Scientist: The target is a bacterial DUF3365 domain-containing protein: MRSLVLCTAMLAAGGALAQDIDALKLDTREQALPVLPKVVKMMQDTVADKGVAGAIPVCKEKAPALLKARAEELGWTMRRVSLKTRNPERGTPDAWETAQLTSFDLRAAAGEPATALEVGEVVTQADGKRLFRYMRAIPVGDVCLSCHGDPADIAPELKAELAKSYPQDRATGYAKGQIRGALSVERPL

The starting design is a 64-residue minibinder: QEDYYDDFERAREQMEEFFKKLKKQARKAAKDSDDDDDDDDDDVEELMKLIILFALLFEDLFFN

Predicted complex (target, then binder):
């Protein structure tokens, strides 16, 4: 009789954690990502208003400001990370992020749709506070290959601008459908 | 397929379509000009350079 009571109590404790992860992934995605189409619309509207030449300095200022403002409104950290960085100061993954990027590469190679690759994990800090870490894969699309494809196929003017803007660039040699990197989010719980 | 369509994918697709449109406009401008005119060659080169710089801004926003 005492053993049956113990088994019943232990079974009741396990179910709530799985629902929390799925709900946190959905909430994180739904709050973080809507800024991205707003940035694209701002960029398109600026080109329509000022032409491509006039839009470059405006978008270089406004686009990162919009992304930063959203992260500050939420109180979250949002960055892009990669195993092959273009800008290592911004893009270098930590140990957990490296493991997830490696897993995304294996899952994509096994045939999972690259556009569906995401993960979430609750991390308890030393002081007992909880963080939710979220990552979503960034697949290589057709436009991405203009900058990330085989170096022999990248236009000479673009190679020159890449070398000038990103002297430590390692983000070449991708094929369409491979994983360029991931969006990485940390949020307090 | 719709299970994998979020605002990141929407933004990426919108921008890819936009760049394809800009490149198509640049190629059309090159075909519409005479190849013997140096001013036309300079205009096409400058437009392609600007499209390349705008593509790098997009990379900085979405891929780093």
């Amino acid at each position: 009789m005492r053993s049956l009571v113990l088994c019943t109590a232990m079974l009741a404790a396990g179910g709530a954690l799985a629902q929390d992860i799925d709900a946190l992934k959905l909430d994180t995605r739904e709050q973080a990502l809507p800024v991205l189409p707003k940035v694209v619309k701002m960029m398109q509207d600026t080109v329509a208003d000022k032409g491509v030449a006039g839009a470059i300095p405006v978008c270089k200022e406004k686009a990162p400001a919009l992304l930063k403002a959203r992260a500050e409104e939420l109180g979250w950290t949002m960055r892009r990370v990669s195993l092959k960085t273009r800008n290592p100061e911004r893009g270098t993954p930590d140990a957990w992020e490296t493991a997830q990027l490696t897993s995304f590469d294996l899952r994509a190679a096994a045939g999972e749709p690259a556009t569906a690759l995401e993960v979430g994990e609750v991390v308890t800090q030393a002081d007992g506070k909880r963080l939710f870490r979220y990552m979503r894969a960034i697949p290589v699309g057709d436009v991405c290959l203009s900058c990330h494809g085989d170096p022999a196929d990248i236009a000479p003017e673009l190679k020159a601008e890449l070398a000038k803007s990103y002297p430590q660039d390692r983000a070449t040699g991708y094929a369409k459908g491979q994983i360029r990197g991931a969006l990485s989010v940390e949020r307090p719980l | 397929q719709e299970d994998y369509y979020d605002d990141f994918e929407r933004a990426r697709e919108q921008m890819e379509e936009f760049f394809k449109k800009l490149k198509k406009q640049a190629r059309k401008a090159a075909k519409d000009s005479d190849d013997d005119d140096d001013d036309d060659d300079d205009d096409v080169e400058e437009l392609m350079k600007l499209i390349i710089l705008f593509a790098l801004l997009f990379e900085d926003l979405f891929f780093n």

How does it sit?

Colleague: All structures and binding outcomes here are computed, and none is measured. The binder lays two helices against the target. On the first, F8 meets the target's L33, L36 and I138, while D6 and E9 pair with its R136. On the second, F54 nestles among the target's M43, V47, V52 and C59, and E59 and D60 form salt bridges with its R86 and R90. A short tail follows.

Scientist: Each round alters the best design so far, the template. Does the first, D7I, E59L, L61D and N64D, gain or lose predicted affinity?

Colleague: It loses a great deal, with no reliable pose. E59L removes a salt bridge to the target's R86 and a hydrogen bond to its H148, while L61D puts charge beside its A63 and P64. Either could hurt, as could altering D7, by the target's L33, or the terminal N64.

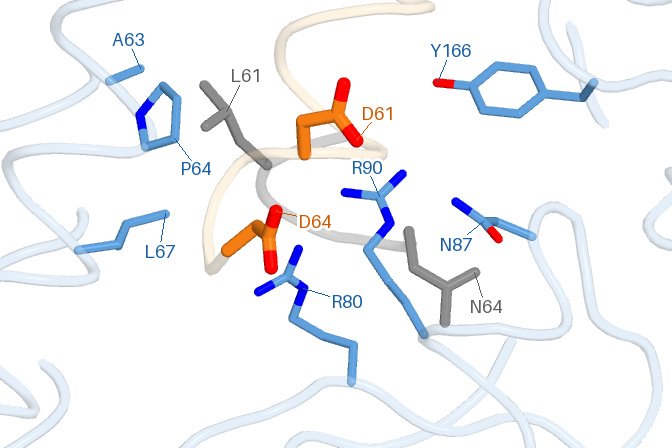
N64D and L61D near the target's P64 and R80, overlaid on the earlier pose, with old side chains gray, new ones orange and target residues blue. Throughout, dashed lines are the polar contacts of just the one model drawn; some don't hold up in repeat predictions, and the text doesn't count them.

Scientist: Are Y4D, E9Q, F58L and E59Q expected to increase affinity?

Colleague: No, a decrease is expected, and the pose is uncertain. The glutamines cannot keep the salt bridges to the target's R136 and R86, a plausible cost. Y4D also removes a ring from the target's T115 and A116, whereas F58 only grazed its M43.

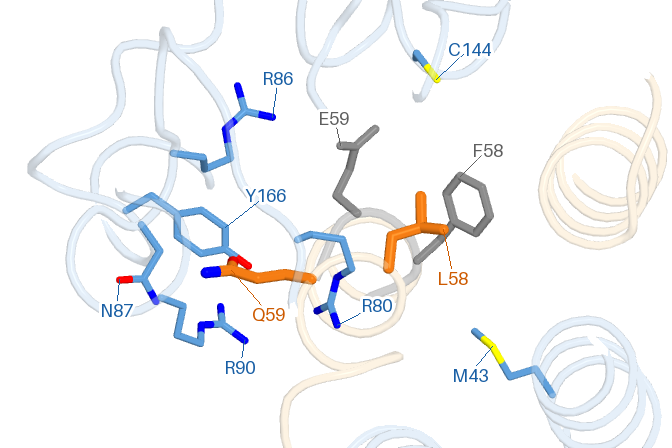
E59Q and F58L near the target's R86 and M43, overlaid on the earlier pose.

Scientist: Is the predicted effect of Q14R with E16L positive, negative or null?

Colleague: Strongly negative. Q14 only brushed the target's P37, V40 and Q44, and E16 rested on its V143. Those light contacts don't explain so large a drop, and no dependable pose emerges.

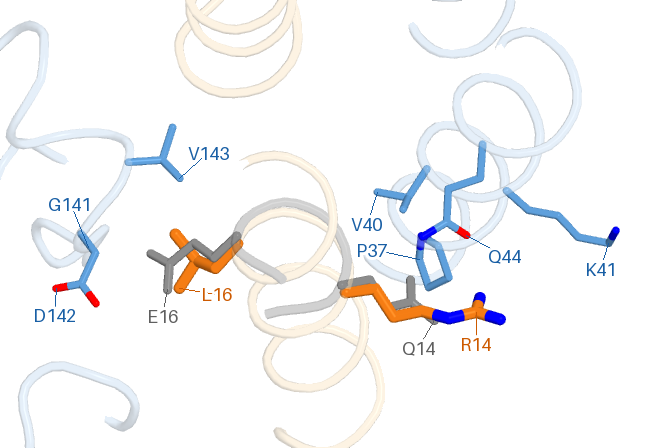
E16L and Q14R near the target's V143, V40 and Q44.

Scientist: I claim the F19V, I51S, L53Y and L56M variant is predicted to bind about as well as the template. True or false?

Colleague: False; it should bind worse, and its placement is unclear. F19 covered the target's V143, I51 skimmed its V52, L53 met its E161, and L56 lay against its C147, L162 and Y166. Shrinking the first two and reshaping the others may spoil that fit.

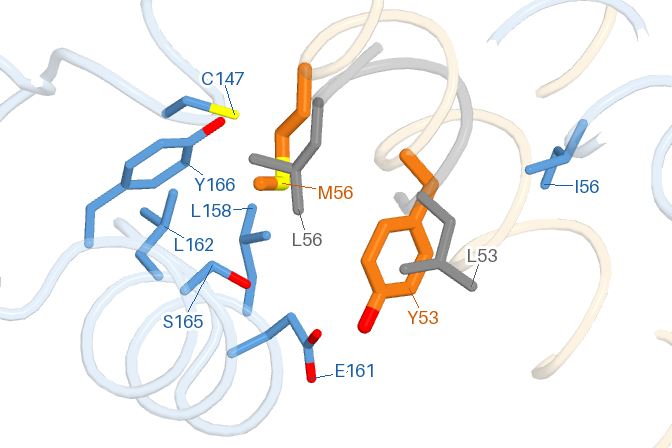
L56M and L53Y near the target's E161, L162 and Y166.

Scientist: Tell me whether Y4V, E9Q, L57K and F62D gain or lose affinity.

Colleague: They lose it in the prediction, without a settled pose. F62D sets a charge where a ring covered the target's hydrophobic L36 and V40, and L57K brings a lysine toward its K60. Both look unfavorable, though Y4's ring and E9's salt bridge go too.

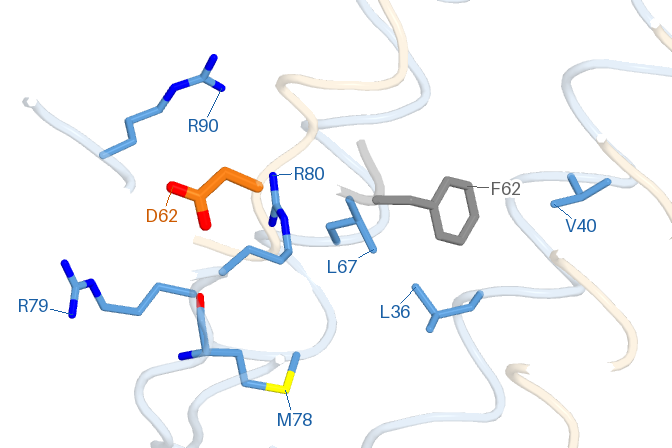
F62D near the target's L36 and V40, overlaid on the earlier pose.

Scientist: Should L57V with L61D raise affinity?

Colleague: No, a fall is predicted, with no trustworthy pose. Valine has less reach toward the target's C59 and K60, and aspartate probably suits its nonpolar A63 and P64 poorly. Both variants containing L61D fare badly, but neither isolates it.

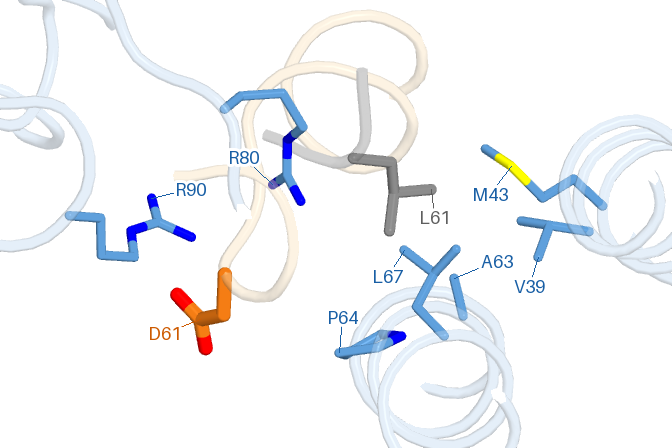
L61D near the target's A63, P64 and L67, overlaid on the earlier pose.

Scientist: What is the computed effect of F19Y, I52L and F63M?

Colleague: Negative, and the pose is doubtful. F19 touched the target's V143, I52 its L158, and F63 its I138 and C144. These are fairly conservative changes, so shape may matter as well as hydrophobicity.

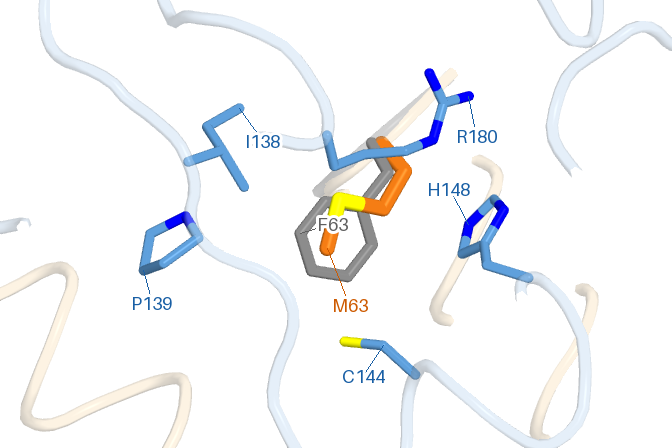
F63M near the target's I138 and C144.

Scientist: True or false: F18L with L50D leaves predicted binding about the same.

Colleague: False; binding is predicted to improve, and this becomes the template. L18 keeps the ring's contacts with the target's Q44 and V47. D50 stays on the target's A53 but leaves its V52. Elsewhere, Q14 gains a backbone hydrogen bond to the target's Q44, and F58 reaches its V143. The helices may seat better, though neither change can be credited alone.

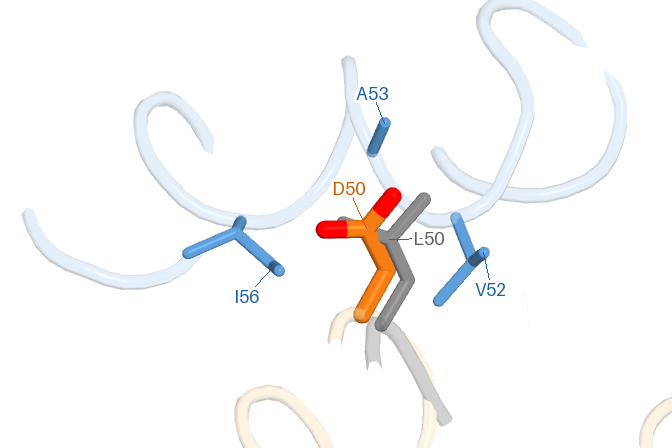
L50D near the target's V52, A53 and I56.

Scientist: Do L18K, F62K and F63N gain or lose affinity?

Colleague: The predicted loss is large, with no credible pose. L18 lay on the target's V47, F62 on its L36, V39 and V40, and F63 on its I138 and C144. Charged or polar replacements probably cover those greasy surfaces poorly.

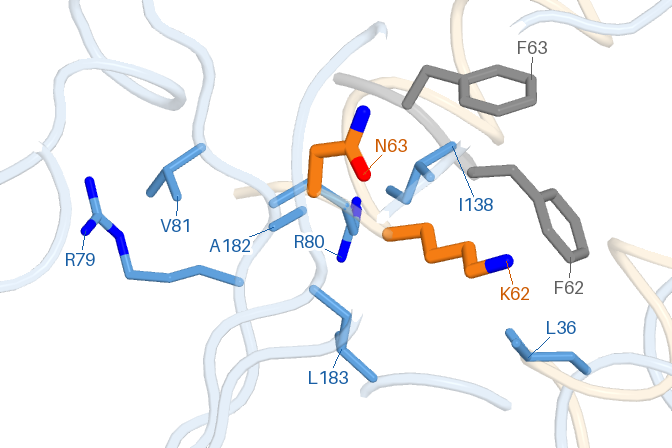
F62K and F63N near the target's L36 and I138, overlaid on the earlier pose.

Scientist: Is an increase expected from A11Y with D60K?

Colleague: No, a steep decrease, and the pose is unresolved. A11 fitted against the target's L36 and P37, where tyrosine may be too bulky. D60 paired with the target's R90 and hydrogen-bonded to its Y166, so lysine could turn attraction into repulsion.

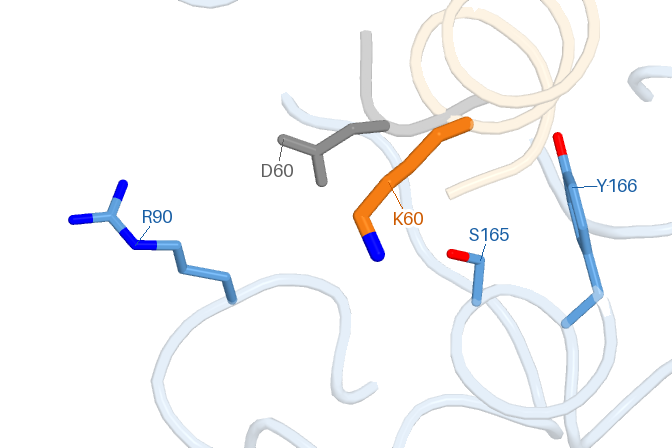
D60K near the target's R90 and Y166.

Scientist: Are E16S and L53Q positive, negative or null in the prediction?

Colleague: Negative. S16 escapes the like charge of the target's D142, but loses a hydrogen bond to that residue's backbone and hardly reaches its V143. Q53 trades packing on the target's I56 and E161 for a hydrogen bond to E161. Although R12 gains contact with the target's P139, the binder's Y4, D6 and F8 each lose some. Reduced packing may outweigh the new bonds.

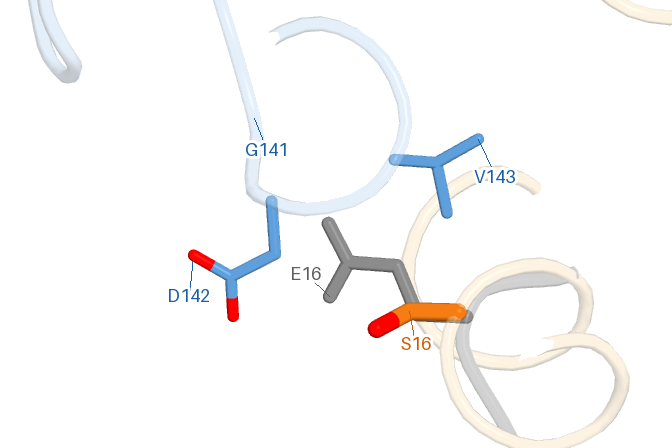
E16S near the target's D142 and V143.

Scientist: Suppose I say E16R, L56V and D60P match the template's predicted affinity.

Colleague: False; they come out far worse, with no firm pose. Proline removes the salt bridge to the target's R90 and may distort the helix. Valine offers less to the target's L158 and L162. Any attraction between R16 and the target's D142 does not rescue the combination.

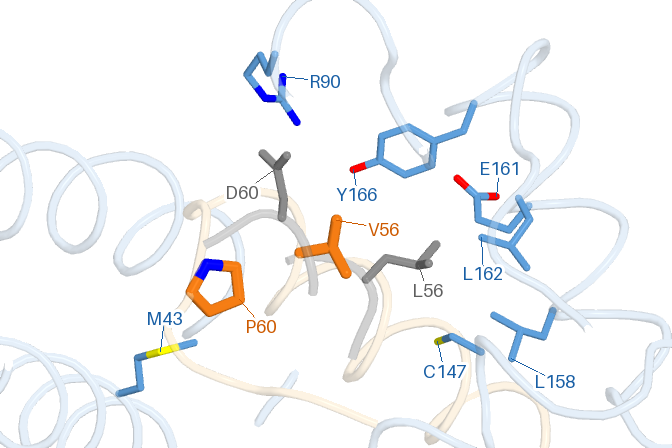
L56V and D60P near the target's L162 and R90, overlaid on the earlier pose.

Scientist: Is it a gain or a loss for Q14R, F54H and D60Y?

Colleague: A large predicted loss, and the binder cannot be placed reliably. Histidine makes F54's hydrophobic seat among the target's M43, V47 and I56 more polar, and D60Y gives up the pairing with its R90. Q14R, by the target's V40, also appeared in an earlier steep drop, so all three are suspects.

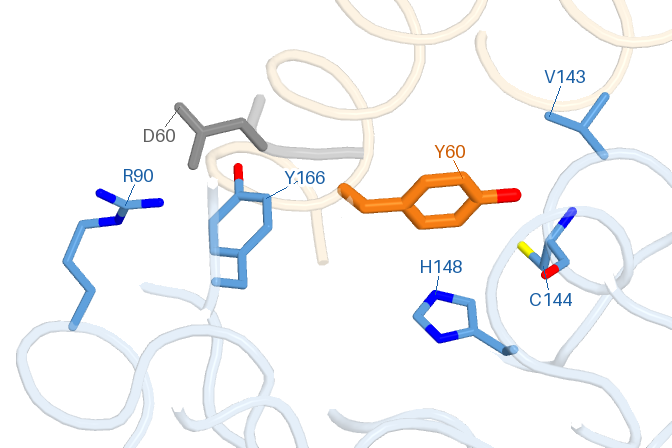
D60Y near the target's R90 and Y166, overlaid on the earlier pose.

Scientist: Would E16Q with F62R be expected to strengthen binding?

Colleague: No, it should weaken sharply, and the pose is uncertain. E16Q neutralizes a charge beside the target's D142, while F62R brings one to its L36, V39 and V40. Aspartate, lysine and arginine at binder position 62 have all accompanied losses, suggesting that patch dislikes charge.

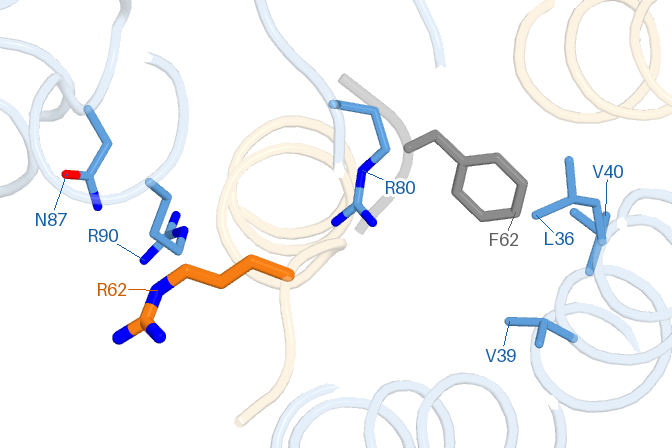
F62R near the target's L36, V39 and V40, overlaid on the earlier pose.

Scientist: Which way do E16G, L18Y and L57V move predicted affinity?

Colleague: Down. Y18 still meets the target's Q44 and V47, and V57 its C59 and K60. G16 loses the hydrogen bond to the target's D142 and most contact with its V143, and glycine may loosen the helix. R12 gains the target's P139, but the contacts that Q14 and F58 gained earlier disappear.

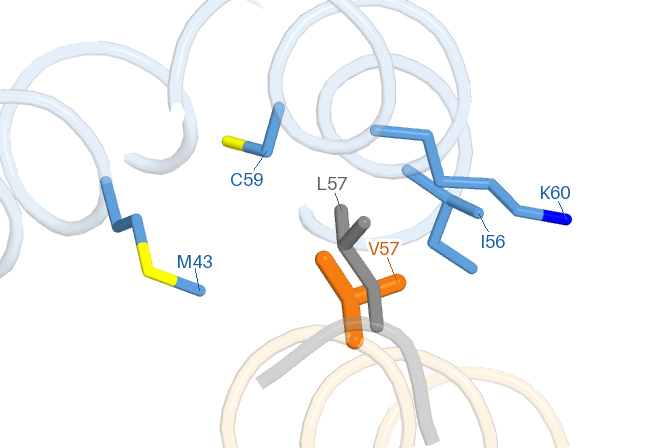
L57V near the target's C59 and K60.

Scientist: My claim is that Q14M, E16D and F63Y leave predicted affinity level.

Colleague: False; the variant is predicted to bind better and becomes the template. M14 keeps the contacts with the target's V40 and Q44 and adds its P37 and K41, so broader nonpolar cover may be the benefit. D16 draws back from the target's D142, losing both the hydrogen bond and the charge clash. Y63 stays on the target's I138 and R180 but leaves its C144.

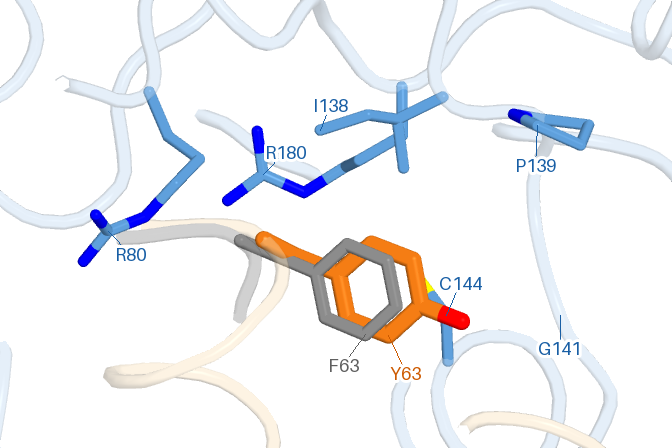
F63Y near the target's I138 and R180.

Scientist: Do I51V and N64Q gain or lose affinity?

Colleague: They are predicted to lose it. V51, like the isoleucine, only skims the target's V52. N64 hydrogen-bonded to the target's R80, N87 and R180. Q64 instead lies against its R80 and R90, bonding to R90 and the backbone of R86 and N87. The contacts don't explain the decline.

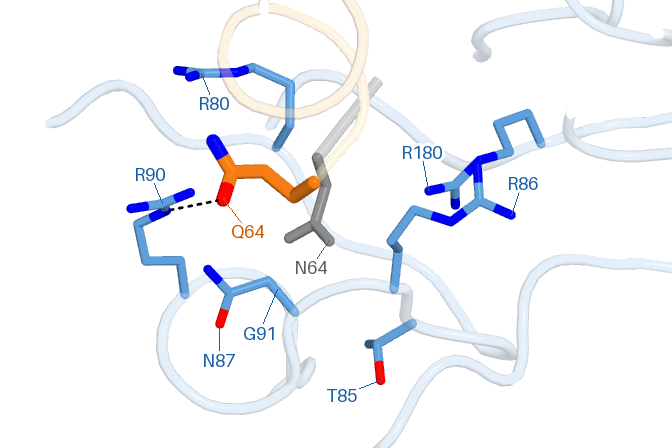
N64Q near the target's R80, N87 and R90.

Scientist: Are F8L, R12M, F58L and N64Q expected to increase affinity?

Colleague: Yes, an increase is expected, and all four are kept. R12 hardly touched the target, whereas M12 lies on its I138 and P139. L58 shifts from the target's V143 to its V40 and M43, and Q64 settles along its R80, R90 and G91. L8 gives up the target's L36, E9 loses its salt bridge, and M14 leaves the target's Q44. Better hydrophobic fit may outweigh those costs. F58L and N64Q also appeared in weaker variants, so accompanying changes seem to matter.

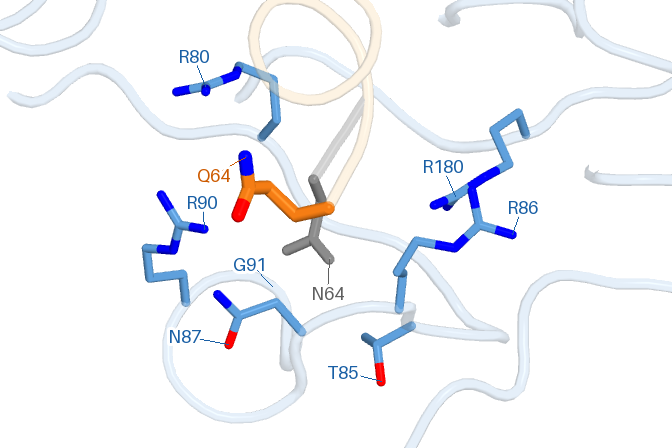
N64Q near the target's R80, R90 and G91.

Scientist: Which design is best overall?

Colleague: That one, with a confident modelled interface and far better predicted binding than the start: QEDYYDDLERAMEMMDELFKKLKKQARKAAKDSDDDDDDDDDDVEELMKDIILFALLLEDLFYQ

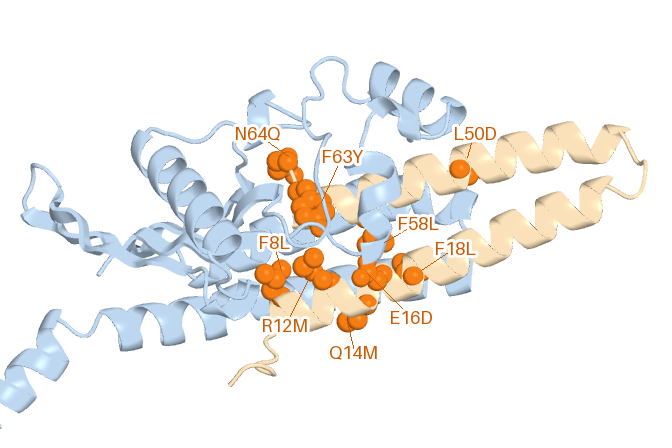
The final complex, with the target pale blue, the binder pale orange and side chains that differ from the start as orange spheres.

Scientist: What does this target want from a binder?

Colleague: Every round combines changes, so these are inferences. The predictions favor hydrophobic side chains at binder positions 8, 12, 14 and 18, along the target's L33 to Q44 and its I138 and P139, with a small residue at 11. On the second helix they favor F54 in its hydrophobic seat, leucines at 56, 57, 58 and 61, and F62 on the target's V40, followed by an aromatic residue at 63 against its I138. Acidic E59 and D60 suit the target's R86 and R90. The things to avoid are charge at binder positions 61 and 62, arginine at 14, bulk at 11, and giving up either of those two acids.